Scientist: The target is a PPM-type phosphatase domain-containing protein from Jeotgalibacillus: MKKGIKLDILRIPTDFGTVVVYTDGFTDKGSKGKVFAELNGFSAFAVGHHRKRTIIRAITQLHQKLSLSQDFSQ

The starting minibinder is: MKKFKLSIKKSADGNTRTFELIYGNKTVTGTLVKDSRPGVYNGYVRVDNGPIRRFKVFIDKDEDDDDDLIFIAIPAIALLALLLQ

Predicted complex (target, then binder):
């Protein structure tokens, strides 16, 4: 039995850097998958069974890390 | 826990998407317009009544349907706009 892996890369260039999102898994409906999101040396990781929802979670976690880093830098 | 509510509307011709993200007490609004180049979108984003920021989205093509990737890009752009404020 062969499983397909769909790997997607999304780049969002900004004045602050490029946000990159990688996905792995989500081969079948309800299948487990992983998402990495990164920006400026920060990254976030999420695991889930719904591709779009898991991506949003990873990006939200990345935002939270960046926000906390800015607070500590001040 | 912060409130998170995302809405995205697609124009009748499919070339324009408008979006609104409510995140905590902030509202992020914006627009993406499909460029003539494949996989390229031009947009702007605004937090509350603050200044408009322009950006470009480049989507790696491995399928003809951009909707899934744009659905991912919009929350990323909106949250980044909150960070850059």
């Amino acid at each position: 039995m062969k499983k397909g892996i769909k790997l997607d890369i999304l780049r969002i260039p900004t004045d602050f850097g490029t946000v990159v999102v990688y996905t792995d898994g989500f081969t079948d409906k309800g299948s487990k998958g992983k998402v990495f999101a990164e920006l400026n040396g920060f990254s976030a990781f999420a695991v889930g069974h719904h591709r779009k929802r898991t991506i949003i979670r990873a990006i939200t976690q990345l935002h939270q890390k960046l926000s906390l880093s800015q607070d500590f830098s001040q | 826990m912060k409130k998170f509510k995302l809405s995205i509307k697609k124009s009748a011709d499919g070339n324009t998407r408008t979006f609104e993200l409510i995140y905590g007490n902030k509202t992020v609004t914006g627009t993406l317009v499909k460029d003539s180049r494949p996989g390229v979108y031009n947009g702007y984003v605004r937090v509350d009544n603050g200044p408009i920021r322009r950006f470009k989205v480049f989507i790696d093509k491995d399928e003809d349907d951009d909707d899934d990737l744009i659905f991912i890009a919009i929350p990323a752009i909106a949250l980044l706009a909150l960070l850059l404020q």

Every structure and outcome here is predicted, with no binding measurements involved.

The first step is Asp62Lys + Glu63Asp + Asp64Glu, in a binder loop. Of these, only Glu63 reaches the target, grazing its Lys6. What's the likely effect?

Colleague: Likely no real change in binding, so the start remains the working design. The variant's placement is too uncertain to read its contacts.

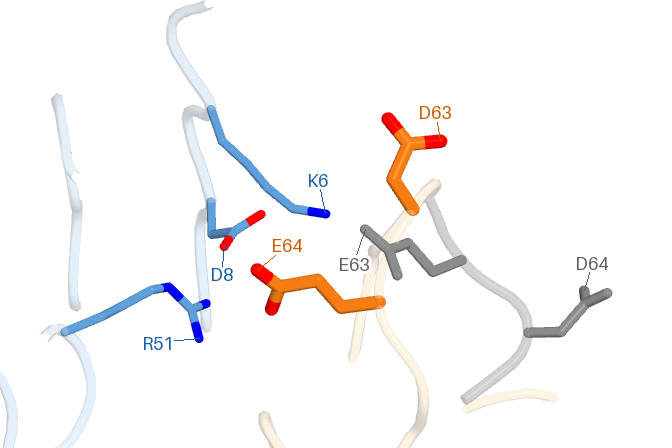
Asp64Glu and Glu63Asp, overlaid on the earlier pose near target Lys6, Asp8 and Arg51, with old side chains gray, new ones orange and target residues blue. The close-ups each come from a single predicted structure, whose polar contacts are dashed; the discussion ignores those that don't recur across predictions.

Scientist: Strand residue Phe58 brushes target Leu10, Arg11 and Pro13, while Leu84, on the binder's helix, rests against target Phe16. Where does Phe58Ile + Leu84Phe land?

Colleague: On par in the predictions, and it isn't kept. Without a reliable pose, the new side chains' roles are unclear.

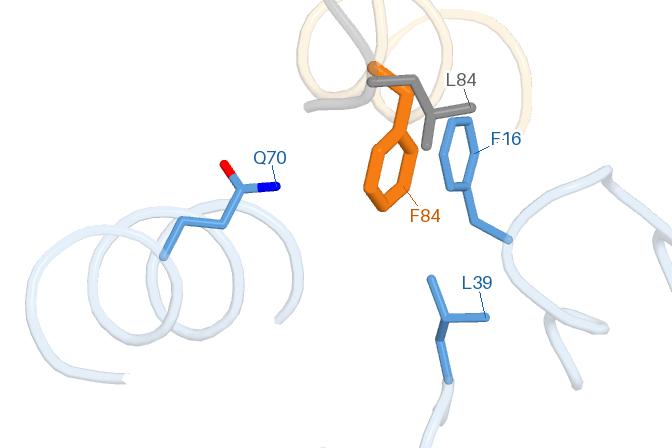
Leu84Phe with target Phe16, Leu39 and Gln70.

Scientist: Asp62 has no lasting target contact. Would Asp62Lys alone outcompete the working design?

Colleague: Plausibly not; they look evenly matched, so Asp62 stays. Lysine finds no steady partner either, which may explain why reversing the charge matters little.

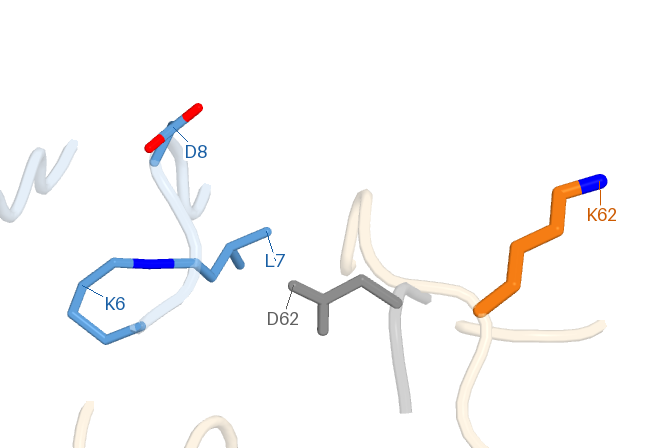
Asp62Lys with target Lys6, Leu7 and Asp8.

Scientist: What's the likely effect of Phe55Met + Ala73Glu + Leu80Tyr? Strand residue Phe55 has no steady contact. On the helix, Ala73 grazes target Leu10 and Ile12, and Leu80 meets target Thr14 and Val19.

Colleague: Likely a loss in binding, so all are dropped. No dependable pose emerges, but charge or bulk may suit this largely nonpolar patch poorly.

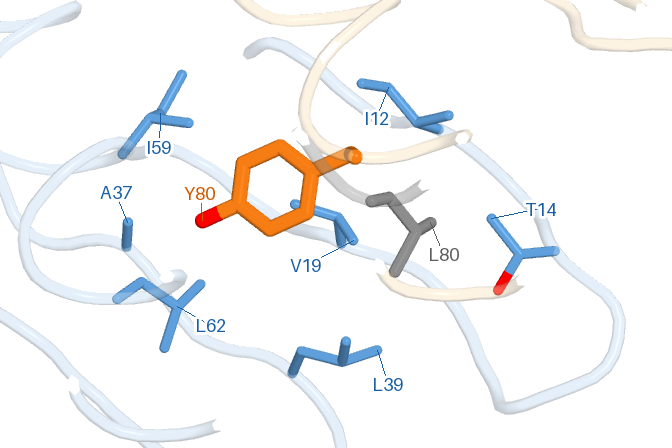
Leu80Tyr with target residues including Ile12, Thr14 and Val19.

Scientist: Where does Ile8Val + Leu84Met land? Ile8 is a strand residue without steady target contact, and Leu84 lies against target Phe16.

Colleague: Above the working design in predicted binding, so both swaps carry forward. Met84 keeps the Phe16 contact, Val8 makes none, and binder Phe55 now meets target Ile12. Flexible methionine may fit the ring better, though either swap could be responsible.

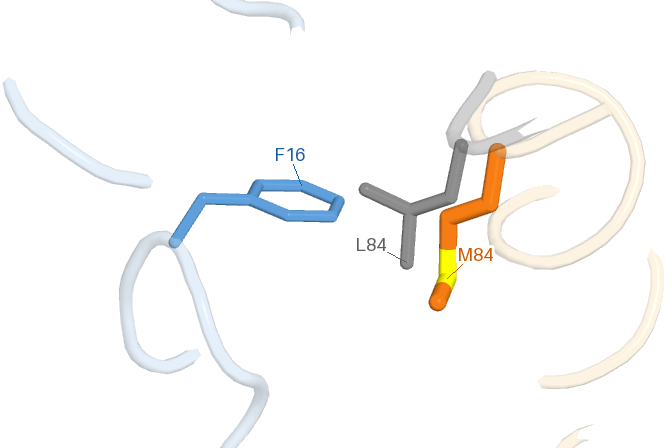
Leu84Met with target Phe16.

Scientist: On the helix, Leu79 now touches target Ile59 and His63, and Leu80 touches target Ile12 and Val19. Would Leu79Val + Leu80Lys outcompete the working design?

Colleague: No, it is predicted to lose badly and is discarded. Its pose is unresolved, but valine has less reach and favors helices less, while lysine brings charge to a greasy patch. Either could hurt.

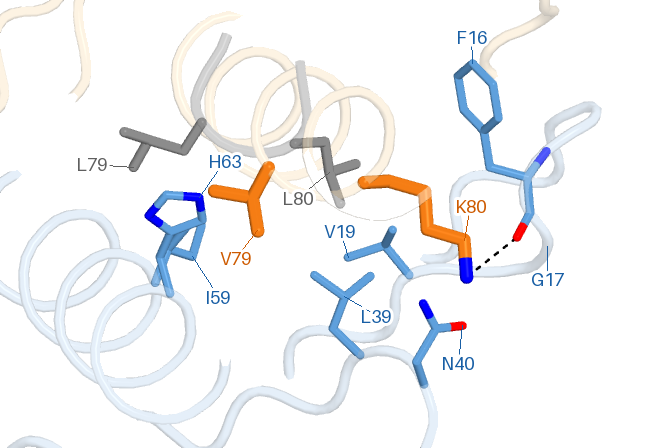
Leu80Lys and Leu79Val with target residues including Val19, Ile59 and His63.

Scientist: What should Ala73Val + Leu83Phe do? Ala73 skims target Leu10 and Ile12, and Leu83, near the helix's end, sits against target His63 and Leu66.

Colleague: Likely weaken binding, so neither stays. Crowding is possible, but there is no trustworthy pose to confirm it.

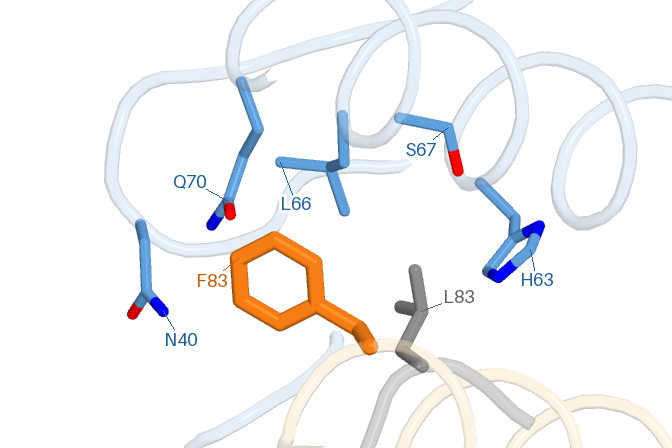
Leu83Phe with target residues including His63, Leu66 and Ser67.

Scientist: Where does Tyr23Asn + Asp60His + Ala76Val land? Strand residue Tyr23 contacts target His63, loop residue Asp60 grazes target Ile9, and helix residue Ala76 meets target Ile59.

Colleague: About level in the predictions, so the working design stands. Asn23 loses its contact, His60 forms a backbone hydrogen bond with target Ile9, and Val76 reaches target Leu10 and Ile12 as well as Ile59. Gains and losses may cancel.

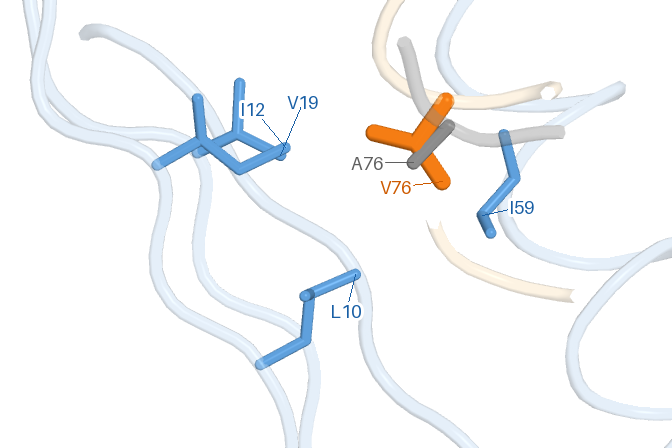
Ala76Val with target Leu10, Ile12, Val19 and Ile59.

Scientist: Would Ala73Tyr alone, at that light contact with target Leu10 and Ile12, outcompete the working design?

Colleague: No, it is expected to lose by a wide margin, so alanine stays. The variant can't be placed reliably. Still, glutamate and valine here also appear in losing variants, suggesting room for only a small side chain.

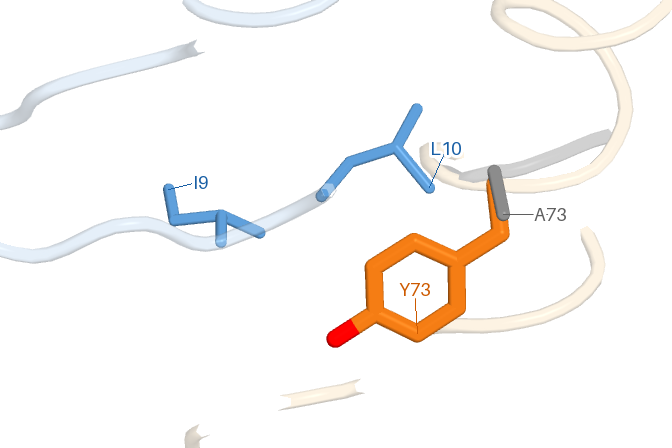
Ala73Tyr with target Ile9 and Leu10.

Scientist: What's the likely effect of Asp48Ser + Leu69Ala + Met84Asp? Asp48, in a loop, and Leu69, on the helix, lack steady target contacts, while Met84 leans on target Phe16.

Colleague: Likely a loss in binding, and the set is dropped. The pose is uncertain. Short, charged aspartate seems a poor partner for an aromatic ring, though the other swaps may contribute.

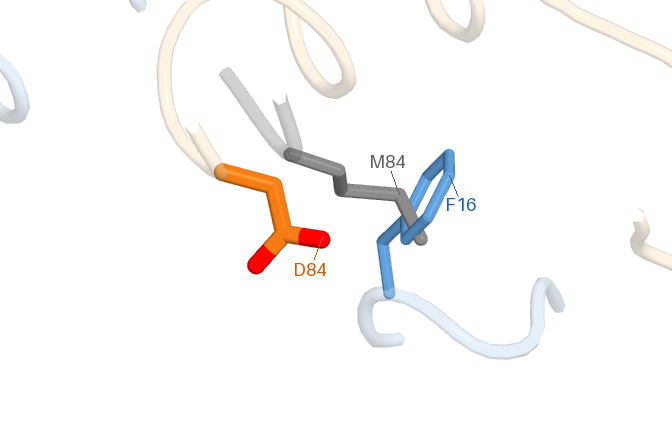
Met84Asp with target Phe16.

Scientist: Phe58 now shares a backbone hydrogen bond with target Arg11 and lies against it and Pro13. Binder Leu83 touches target His63 and Leu66. Where does Phe58Tyr + Leu83Pro land?

Colleague: Far below the working design in predicted binding, so it is set aside. No clear pose results. Proline lacks a backbone amide hydrogen and may disrupt the helix's end, but tyrosine's part can't be separated.

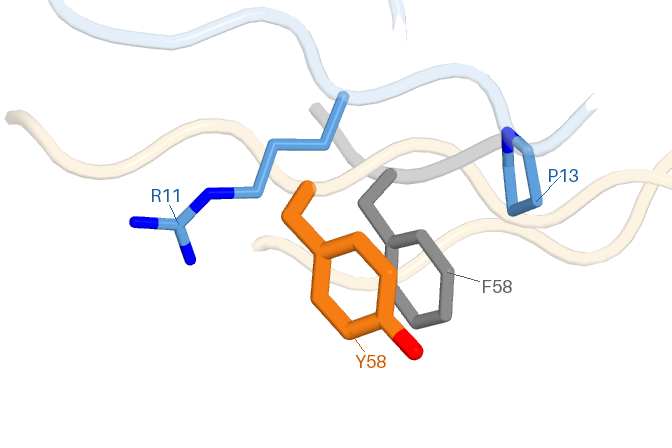
Phe58Tyr with target Arg11 and Pro13.

Scientist: Would Leu6Met + Ser36Lys + Asp65Glu outcompete the working design? Leu6 is on a strand, the others are in loops, and none steadily touches the target.

Colleague: Yes, by a large predicted margin, and it becomes the working design. The new residues make no steady target contacts either. Binder Leu83 gains a backbone hydrogen bond to target Gln70, and binder Leu79 loses target Ile59, but the contacts don't explain so large a gain.

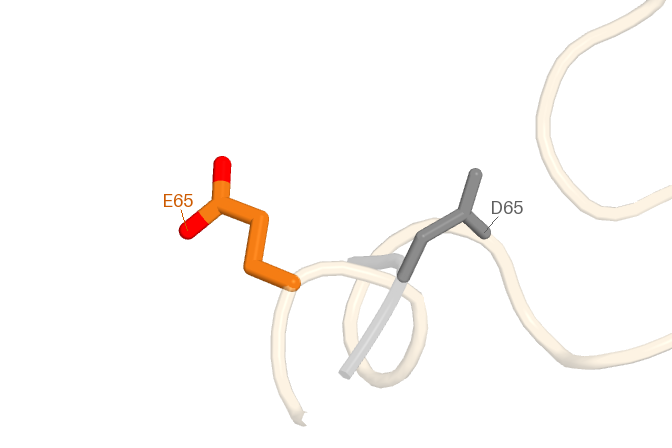
Asp65Glu, with the old binder overlaid on the new pose and no target residue near enough to draw.

Scientist: Pro75 sits within the binder's helix and by now has no steady target contact. What's the likely effect of Pro75Phe?

Colleague: Likely a large gain in binding, and it carries forward. Phe75 settles against Ile56 and Ile59 on the target's helix. Binder Asp66 gains a salt bridge to target Arg51, although Ala76 loses target Ile59 and Leu79 its hydrogen bond to target His63. The ring probably buries nonpolar surface, and removing proline may steady the helix.

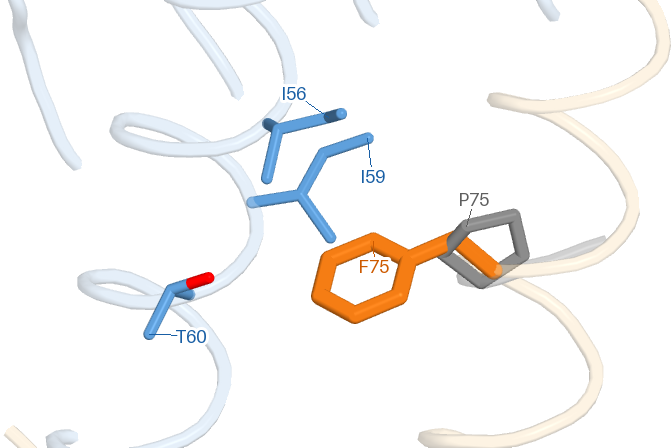
Pro75Phe with target Ile56, Ile59 and Thr60.

Scientist: On the same binder helix, Ile72 contacts target Lys52 and Ile55, while Ala76 just brushes target Leu10, Ile12 and Ile59. Where does Ile72Trp + Ala76Ile land?

Colleague: Far below, by prediction, so neither is kept. The binder shifts, putting Trp72 on target Ile56, Ile59 and Thr60, and Ile76 on target Ile59 and His63. Binder Met1, Phe4 and Phe55 lose contacts. The combined bulk probably pushes the binder out of its seat.

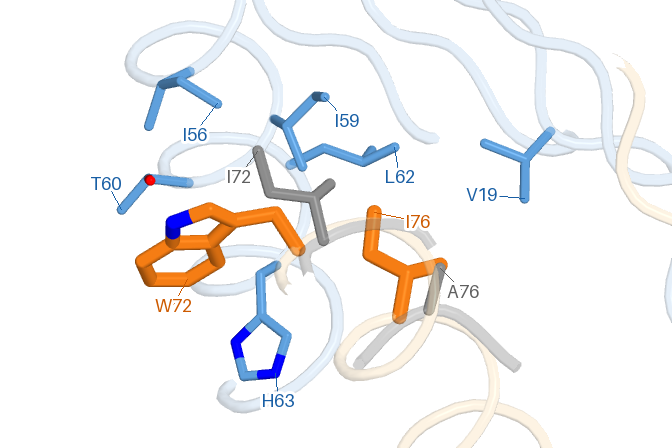
Ile72Trp and Ala76Ile, with the old binder overlaid on the new pose, near target Ile56, Ile59, Thr60 and His63.

Scientist: Phe75 spans target Ile56 and Ile59. Would Phe75Leu outcompete the working design?

Colleague: No, plausibly it would lose, so phenylalanine stays. Leucine reaches only Ile56. Some helix contacts appear elsewhere, but binder Met1 and Phe4 lose their packing and Asp66 its salt bridge. Since leucine suits helices well, phenylalanine's benefit probably goes beyond replacing proline.

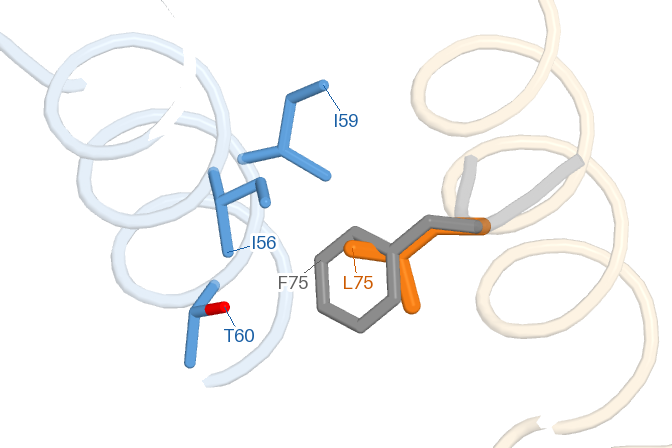
Phe75Leu with target Ile56, Ile59 and Thr60.

Scientist: Leu83 rests on target Leu66. What's the likely effect of Leu83Asn?

Colleague: Likely no real change, so leucine stays. Asn83 keeps that contact and hydrogen-bonds to target His63 and Ser67. These bonds may just offset the cost of taking a polar group out of water.

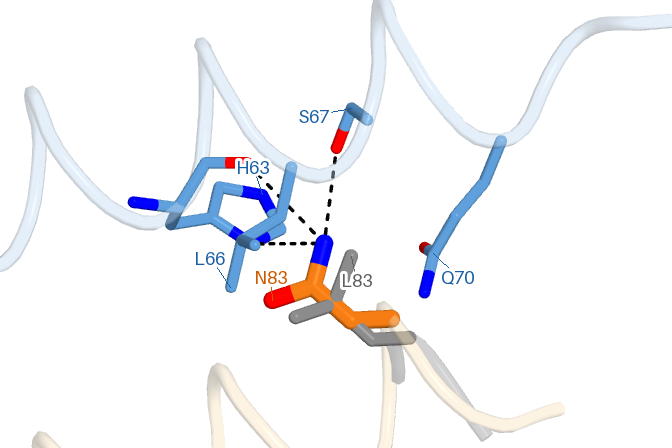
Leu83Asn with target His63, Leu66, Ser67 and Gln70.

Scientist: Which design comes out best overall?

Colleague: The one carrying Leu6Met + Ile8Val + Ser36Lys + Asp65Glu + Pro75Phe + Leu84Met, predicted to bind far better than the start, with a confidently modelled interface: MKKFKMSVKKSADGNTRTFELIYGNKTVTGTLVKDKRPGVYNGYVRVDNGPIRRFKVFIDKDEDEDDDLIFIAIFAIALLALLMQ

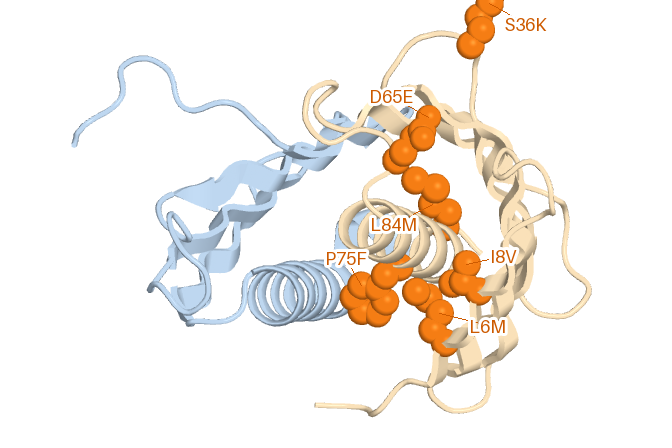
The final complex, with the target pale blue, the binder pale orange and side chains that differ from the start as orange spheres.

Scientist: What does this target want from a binder?

Colleague: The predictions favor a mostly nonpolar helix face. The clearest preference is phenylalanine at binder position 75, covering target Ile56 and Ile59. Binder Phe71, Ile72 and Leu79 line the same target helix, Ile77 and Leu80 meet target Ile12, and a nonpolar residue at 84 lies against target Phe16. Position 83 accepts leucine or asparagine.

Around that face, binder Phe58 and Asp60 pair backbones with target Arg11 and Ile9. The binder's acidic Glu63 and Asp66 form salt bridges with target Arg51, as Asp68 does with target Lys52.

The predictions also favor keeping position 73 small. More tentatively, since those swaps come in groups, they argue against charge at 80 or 84, aromatic rings at 80 or 83, proline at 83, and enlarging 72 and 76 together.